The target is a UPF0042 nucleotide-binding protein from Actinomycetes.

Target sequence: MIRLISFGYLHSTPPLADRVEDVRAKLRDPARARNVLDLDGYHPRVQEIVRTTPGAEELLGELERYALSRSTATLAIGCAGGKHRACALIELLAGRLKARGRDVEVEHRHAHLPRVLKDS

Starting nanobody, numbered sequentially from its first residue: QVQLVESGGGSVQAGGSLRLSCAASGYTSGISMIGWFRQAPGKEREGVAALDISIDITYYADSVKGRFTVSLDNAKNTVYLQMNSLKPEDTALYYCAALMLLRSSDYYKSFEYYWGQGTQVTVSA

The two are predicted to dock like this:
């Protein structure tokens, strides 16, 4: 069983996990594009924007390799609000691990919350 | 790496108080969060209280809000958990935990938890 958790640093501390990934400052927020502002990380367009951001493929590849080396693991990814970047990355990672035949449990802690615009 | 040493555990009657201490030493500059988890027999380890050092915010599990207070003494690199109005269900092994930077790139930071050995808290009815 691989457990995948998305969360927002503005809403909570990082969950208990074997790895915690902070993507707040360097992966660009895909909501910057007007046509995806009202979407969340479940949407394929948000996921594609996030996947093509520099660093995203490296992170996903490293986490996939980490998870495949273990019988069980809990992996958490956090961004500011937990709605776009973290949710999209967890969905993408879940798809990769399921394609490799792994049992995956996904928890999106904050994807349902209103978007937080203050990011200082 | 970082070393975490807990103290202050013990036995107390319900309604009583205890103060746990966690002294951090070694590579403490990599700590992003520090706090307390607990594990009762047969249960999963759960977060109790924590301090996010980067934004100076504290967090509490709902079951301990208003009864427990986490604080940090920067001069001593020591985090405290003040536990008041203790209940039998607070009985657990309490762990200090630090979220430590594992690697940093231009695009993300990776962290993992480092743990103390734990200190037992027993609350009798």
């Amino acid at each position: 069983m691989i457990r995948l958790i998305s969360f927002g640093y503005l809403h909570s501390t990082p969950p208990l996990a074997d790895r915690v990934e902070d993507v707040r400052a360097k992966l660009r927020d895909p909501a910057r594009a007007r046509n995806v502002l009202d979407l969340d990380g479940y949407h394929p367009r948000v996921q594609e924007i996030v996947r093509t951001t520099p660093g995203a493929e490296e992170l996903l590849g490293e986490l996939e390799r980490y998870a495949l080396s273990r019988s069980t693991a809990t992996l958490a990814i956090g961004c500011a609000g937990g709605k776009h970047r973290a949710c999209a990355l967890i969905e993408l990672l879940a798809g990769r691990l399921k394609a490799r035949g792994r049992d995956v449990e996904v928890e999106h802690r904050h994807a349902h919350l209103p978007r937080v615009l203050k990011d200082s | 790496q970082v070393q975490l040493v807990e103290s202050g555990g013990g036995s107390v009657q319900a309604g009583g108080s205890l103060r746990l201490s966690c002294a951090a030493s070694g590579y403490t500059s990599g700590i992003s969060m520090i706090g307390w988890f607990r594990q009762a027999p047969g249960k999963e380890r759960e977060g109790v209280a924590a301090l996010d050092i980067s934004i100076d915010i504290t967090y509490y599990a709902d079951s301990v809000k208003g009864r427990f207070t986490v604080s940090l003494d920067n001069a001593k690199n020591t985090v405290y958990l003040q536990m008041n109005s203790l209940k039998p269900e607070d009985t657990a092994l309490y762990y200090c935990a630090a979220l430590m930077l594992l690697r940093s790139s231009d695009y993300y930071k990776s962290f993992e938890y480092y743990w103390g050995q734990g200190t037992q808290v027993t609350v009798s009815a």

All structures and binding effects described here were computed, and none was measured in a laboratory.

## Trial 1: S110G

The first mutation was S110G, in CDR3. S110 hydrogen-bonded to the target's E21, which lies on the strand running from R19 to D22. Predicted affinity decreased sharply, and the starting nanobody remained the working design. The modelled complex no longer settled into a trustworthy arrangement, so G110's contacts cannot be read. Glycine has no side chain to replace the lost hydrogen bond, which probably contributed.

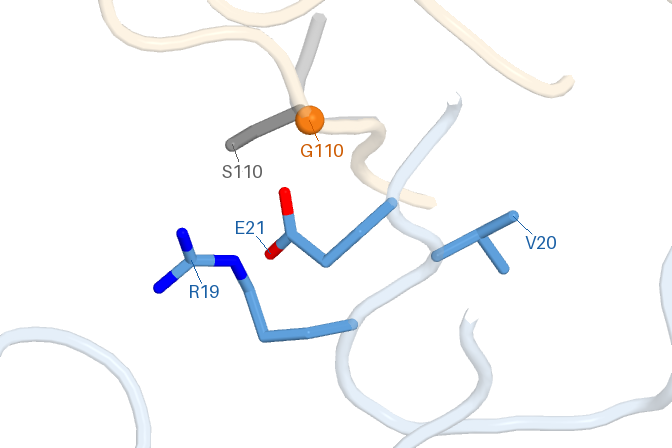
S110G laid onto the pose of the working design, with the old side chain gray, the new residue orange and the target's R19, V20 and E21 blue. Here and below, any dashes link polar atoms that lie close in one sampled model; only those that persist from model to model count as bonds in the text.

## Trial 2: S110N

Next, S110N was tried at the same position, where serine's hydrogen bond to the target's E21 was again at stake. The result was a large decrease in predicted affinity, and S110 was kept. N110 still hydrogen-bonded to E21 and also packed against it. Nearby, however, the binder's R103 and Y108 both shifted from the target's E58 to its E62, and R103 came close to R19, which carries the same charge. Asparagine's extra bulk may have forced this shift.

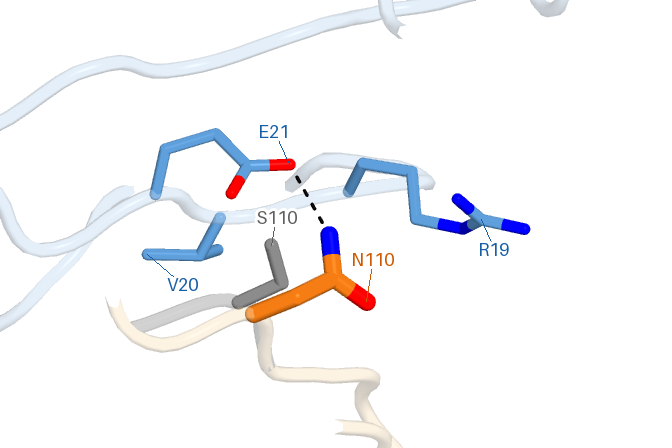
S110N beside the target's R19, V20 and E21.

## Trial 3: L99S, D106Y, E112Q

Three CDR3 mutations were made together: L99S, D106Y and E112Q. L99 packed on the target's P14 and V20, D106 only grazed K26, and E112 lay lightly against D18 and R19. Predicted affinity decreased, and none of the three was carried forward. S99 had no lasting contact and Y106 touched little, while the side chain of Q112 hydrogen-bonded to the backbone of D18. The binder's M33 lost T13 and P14, Y59 lost T13, and R45, Y113 and W115 gained contacts around L16, A17 and D18. Serine is probably too small and polar to replace leucine here, but this trial cannot divide the blame among the three mutations.

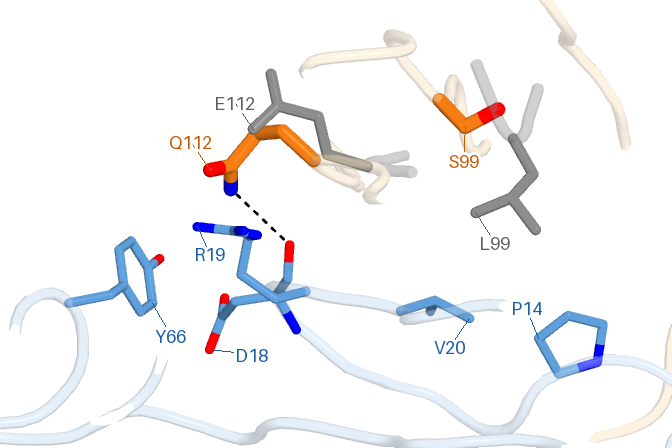
L99S and E112Q near the target's P14, D18, R19 and V20.

## Trial 4: L99V

L99V changed position 99 alone, where leucine packed on the target's P14 and V20. Predicted affinity again decreased, so leucine stayed. V99 made no steady contact with the target, and the surrounding changes matched those of trial 3, including the loss of M33's and Y59's contacts. This mutation was therefore enough by itself to accompany that rearrangement. Valine is still hydrophobic, so its shorter side chain is the likelier problem.

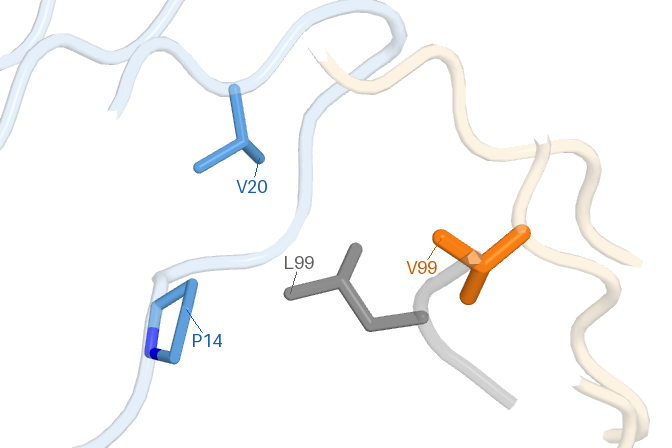
L99V beside the target's P14 and V20.

## Trial 5: L102I

L102I exchanged one hydrophobic CDR3 residue for another of equal size but different branching. L102 packed on the target's R19. With isoleucine, predicted affinity increased, and I102 became part of the working design. It kept the contact with R19. The binder's Y107 gained packing on T53 and A56, whereas Y108 lost both its hydrogen bond to E58 and its packing there. The change of branching may have let the loop settle differently, though the mixed contacts do not fully explain the gain.

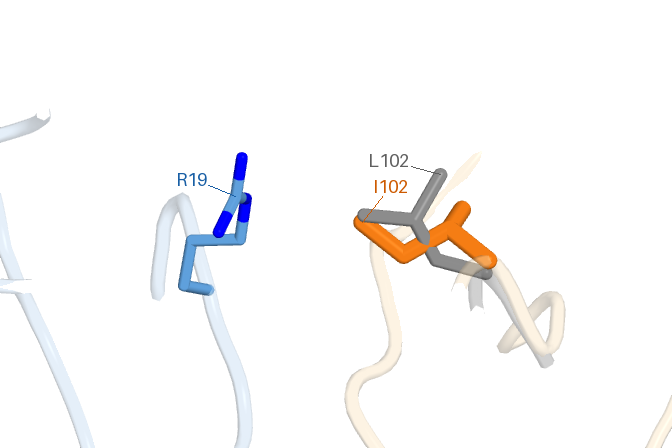
L102I beside the target's R19.

## Trial 6: S110F

With I102 in place, position 110 was tested again, this time as S110F. The serine still hydrogen-bonded to the target's E21. Predicted affinity fell by a large margin, and the mutation was dropped. No reliable placement of the complex emerged, so no new contacts can be described. A large aromatic ring cannot replace serine's hydrogen bond and is probably too bulky for this position.

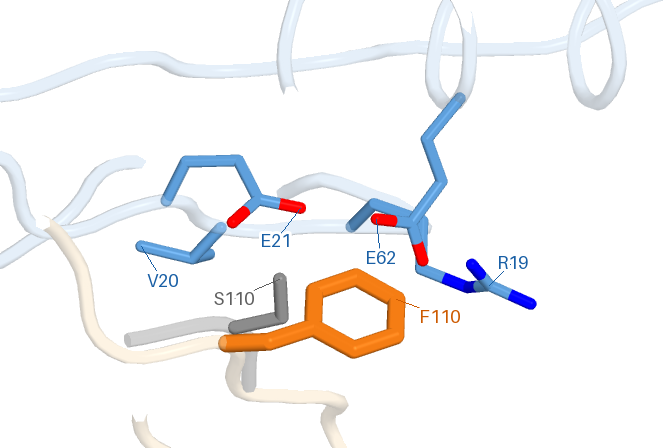
S110F near the target's R19, V20, E21 and E62.

## Trial 7: S110N

S110N was then repeated in the design carrying I102, with serine's hydrogen bond to the target's E21 as the point of comparison. Once more, a sharp decrease in predicted affinity followed, and the working design did not change. N110 hydrogen-bonded to E21 and packed on it, as in trial 2. But I102 lost R19, and Y107 lost T53 and A56. Keeping the polar contact was evidently not sufficient, which again suggests that size matters here.

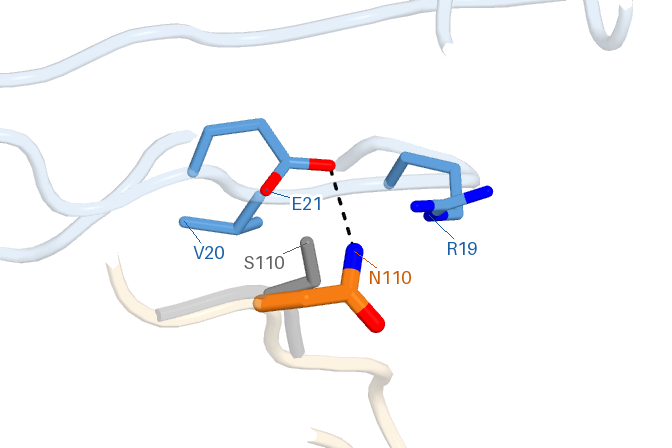
S110N, in the design carrying I102, beside the target's R19, V20 and E21.

## Trial 8: Y113I

Y113I replaced a tyrosine near the end of CDR3. The side chain of Y113 hydrogen-bonded to the backbone of the target's P14 and packed on L16. Predicted affinity stayed about the same, and tyrosine was retained. I113 instead packed on D18 and formed a backbone-to-backbone hydrogen bond with it, while the binder's F111 lost its packing on D22. The new contacts may roughly have offset those lost.

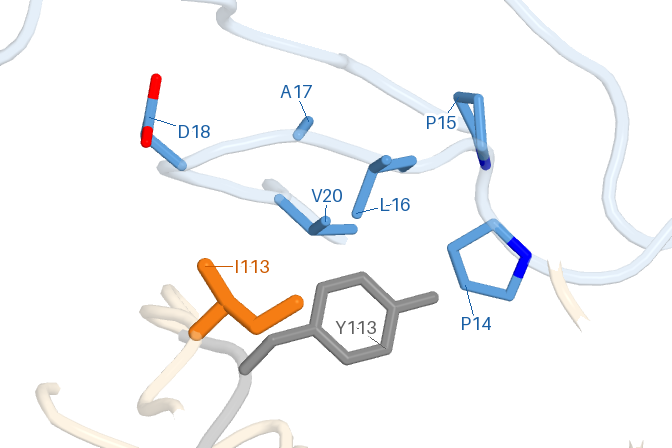
Y113I near the target's P14, L16 and D18.

## Trial 9: S110G

S110G was also repeated in the presence of I102, again removing the side chain that hydrogen-bonded to the target's E21. The outcome was another large decrease in predicted affinity, and S110 remained. This time the contacts could be read: G110 only brushed V20 and E21, and the binder's Y107 lost T53 and A56. The missing hydrogen bond, perhaps together with glycine's flexibility, is a plausible cause.

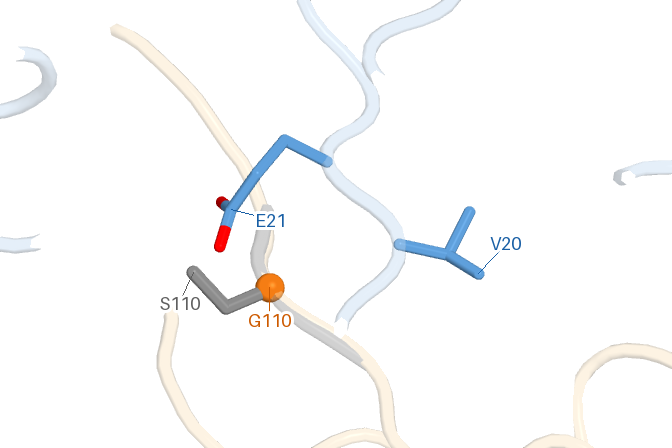
S110G, in the design carrying I102, beside the target's V20 and E21.

## Trial 10: G30S

G30S moved to CDR1, where G30 had no steady contact with the target. Predicted affinity was essentially unchanged, and glycine was kept. S30 made no steady contact either. A small residue that does not reach the target would be expected to have little influence, and the result is consistent with that.

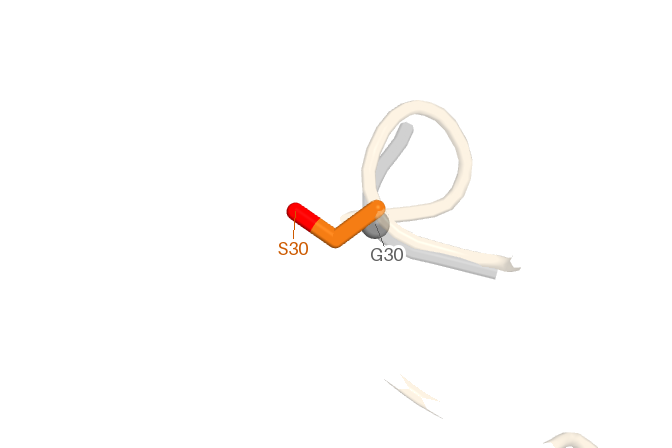
G30S in CDR1, with no target residue close enough to be drawn.

## Trial 11: Y108M

Y108M replaced an aromatic CDR3 side chain with a flexible, nonpolar one. In the working design, Y108 packed on the target's L59. Predicted affinity decreased, and Y108 was restored. M108 still packed on L59, but the neighbouring Y107 lost its contacts with T53 and A56. Methionine can meet a leucine, yet it lacks tyrosine's rigid ring, which may help hold this part of the loop in place.

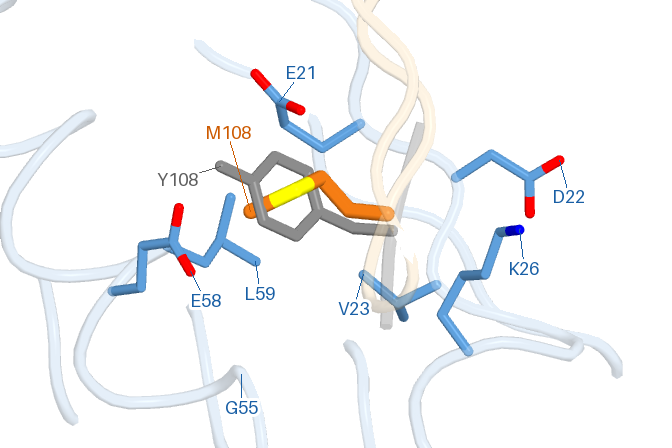
Y108M near the target's E58 and L59.

## Trial 12: Y113W

Position 113 was revisited with Y113W. The original tyrosine's side chain hydrogen-bonded to the backbone of the target's P14, and its ring packed on L16. Here predicted affinity decreased greatly, leaving Y113 in the working design. W113 still packed on L16, and its side chain hydrogen-bonded to the backbone of P15 instead. Y107 again lost T53 and A56. Because the smaller isoleucine had been tolerated, tryptophan's bulk is the likelier difficulty.

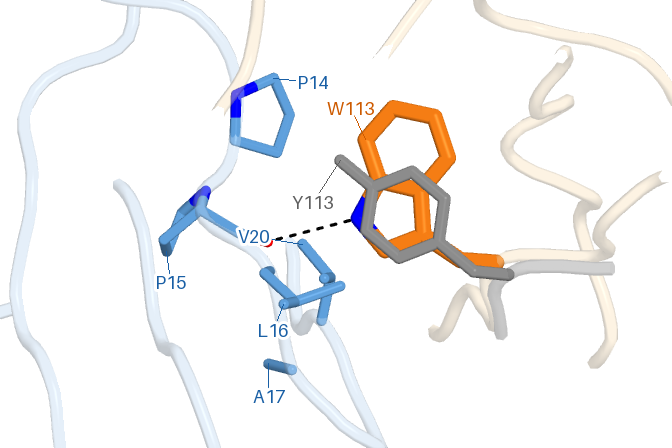
Y113W near the target's P14, P15 and L16.

## Trial 13: S110A

S110A removed serine's hydroxyl group, and with it the means of hydrogen-bonding to the target's E21, while adding no bulk. Predicted affinity decreased, though less severely than with glycine, asparagine or phenylalanine, and serine was kept. A110 only skimmed V20 and E21. Since alanine is small, the lost hydrogen bond is the simplest explanation.

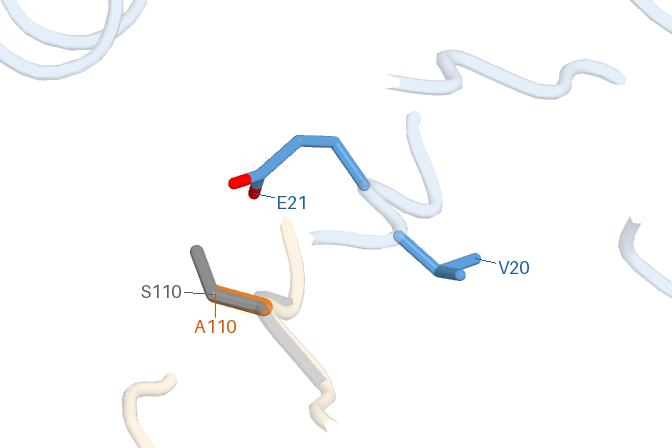
S110A beside the target's V20 and E21.

## Trial 14: M33L, F111K, Y113T

This trial combined M33L in CDR1 with F111K and Y113T in CDR3. M33 packed on the target's T13 and P14. F111 paired backbone to backbone with V20 and packed on V20 and D22, and Y113 made its usual contacts with P14 and L16. Predicted affinity decreased sharply, and all three mutations were discarded. The model gave no dependable pose, so new contacts cannot be assigned. Losing two aromatic rings may have weakened the packing, but the trial does not show which mutation did the harm.

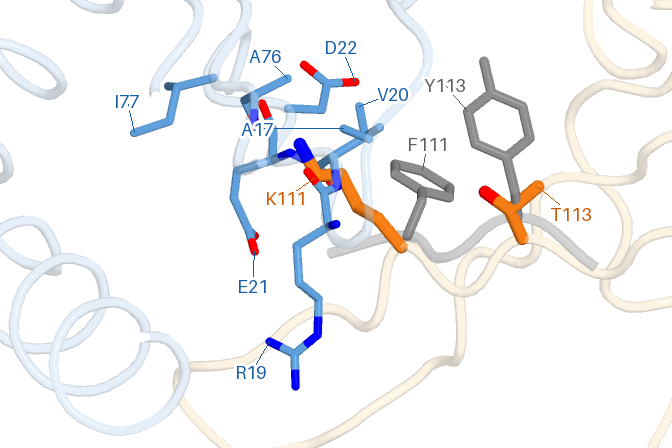
F111K and Y113T laid onto the pose of the working design, near the target's A17, V20 and D22.

## Trial 15: S32G, M33T, I53T

Three mutations outside CDR3 came next: S32G and M33T in CDR1, and I53T in CDR2. Only M33 had steady contacts, packing on the target's T13 and P14. Predicted affinity increased, and all three were carried forward. T33 touched P14 only lightly, and neither G32 nor T53 contacted the target steadily. Elsewhere, the binder's D52 formed a salt bridge with R24, and Y59 packed on S12 while its side chain hydrogen-bonded to the backbone of Y9. These new polar contacts may account for the gain, but it cannot be credited to any one mutation.

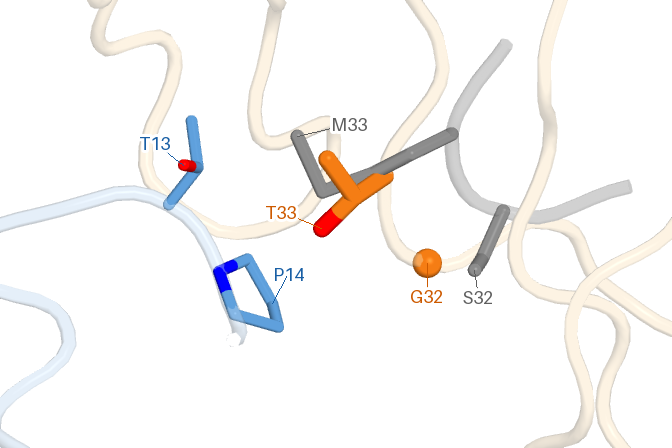
S32G and M33T near the target's T13 and P14.

## Trial 16: I55D

I55D placed an acidic residue in CDR2, where I55 had only light contact with the target's Y9 and R24. Predicted affinity held about level, and isoleucine stayed in the working design. D55 formed a salt bridge with R24. As D52 already paired with that arginine, a second acid may have added little.

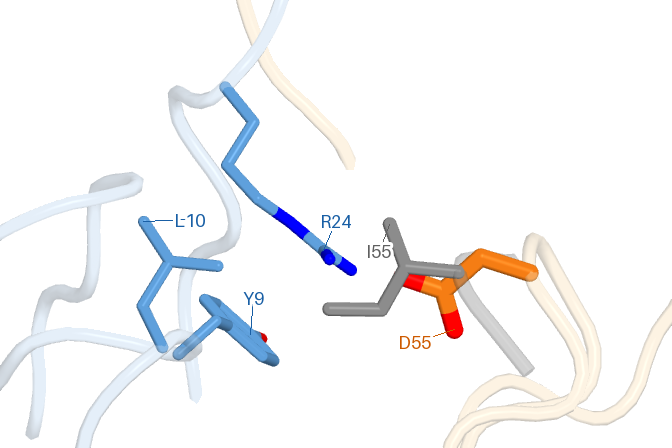
I55D near the target's Y9, L10 and R24.

## Trial 17: I55T

I55T tested a neutral, polar side chain at the same position, again replacing an isoleucine that merely grazed the target's Y9 and R24. Predicted affinity increased, and T55 entered the working design. It only brushed R24, so the direct contacts do not explain the improvement.

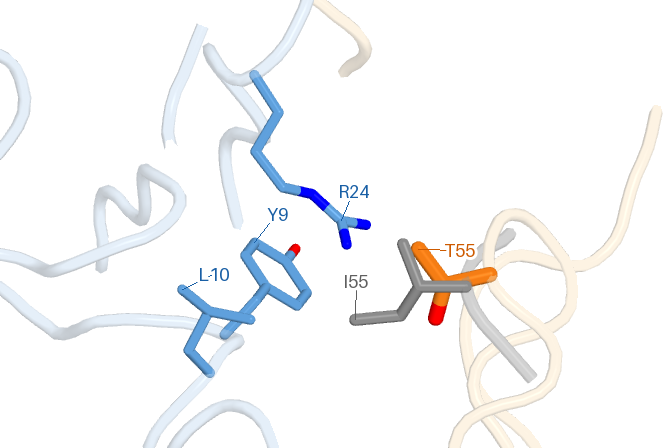
I55T near the target's Y9, L10 and R24.

## The best design and what the target favors

The best design was the one reached with I55T. It differs from the starting nanobody by S32G, M33T, I53T, I55T and L102I, and its predicted affinity is far higher.

Final sequence: QVQLVESGGGSVQAGGSLRLSCAASGYTSGIGTIGWFRQAPGKEREGVAALDTSTDITYYADSVKGRFTVSLDNAKNTVYLQMNSLKPEDTALYYCAALMLIRSSDYYKSFEYYWGQGTQVTVSA

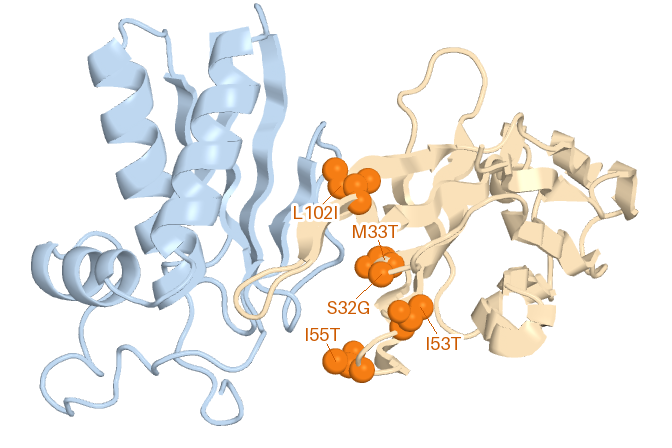
The whole final complex, with the target pale blue, the binder pale orange and the side chains that differ from the start shown as orange spheres.

For this target, the predictions favor a CDR3 that lies along the strand from R19 to D22. There, the binder's F111 and K109 pair with the backbones of V20 and D22. Between them, position 110 calls for serine, small and able to hydrogen-bond. Alanine, glycine, asparagine and phenylalanine all lowered predicted affinity, so neither small size nor a retained hydrogen bond was enough alone.

Position 99 favors leucine, which reaches P14 and V20; valine fell short. Position 102 favors isoleucine over leucine against R19. An aromatic residue is preferred at 108, beside L59. Position 113 accepted tyrosine or isoleucine about equally, but not tryptophan; threonine was tried only in combination, so its effect is unresolved. Y107, which packs broadly around T53, A56 and L59, and R103, which forms a salt bridge with E58, were never mutated but look worth keeping.

In CDR2, D52 supplies a negative charge for R24, and threonine was the best residue tried at 55, where a further acid brought no gain. The benefit of G32, T33 and T53 is known only for the three together. The main things to avoid are bulk at 110 or 113, a shortened side chain at 99, and the loss of the hydrogen bond from position 110 to E21.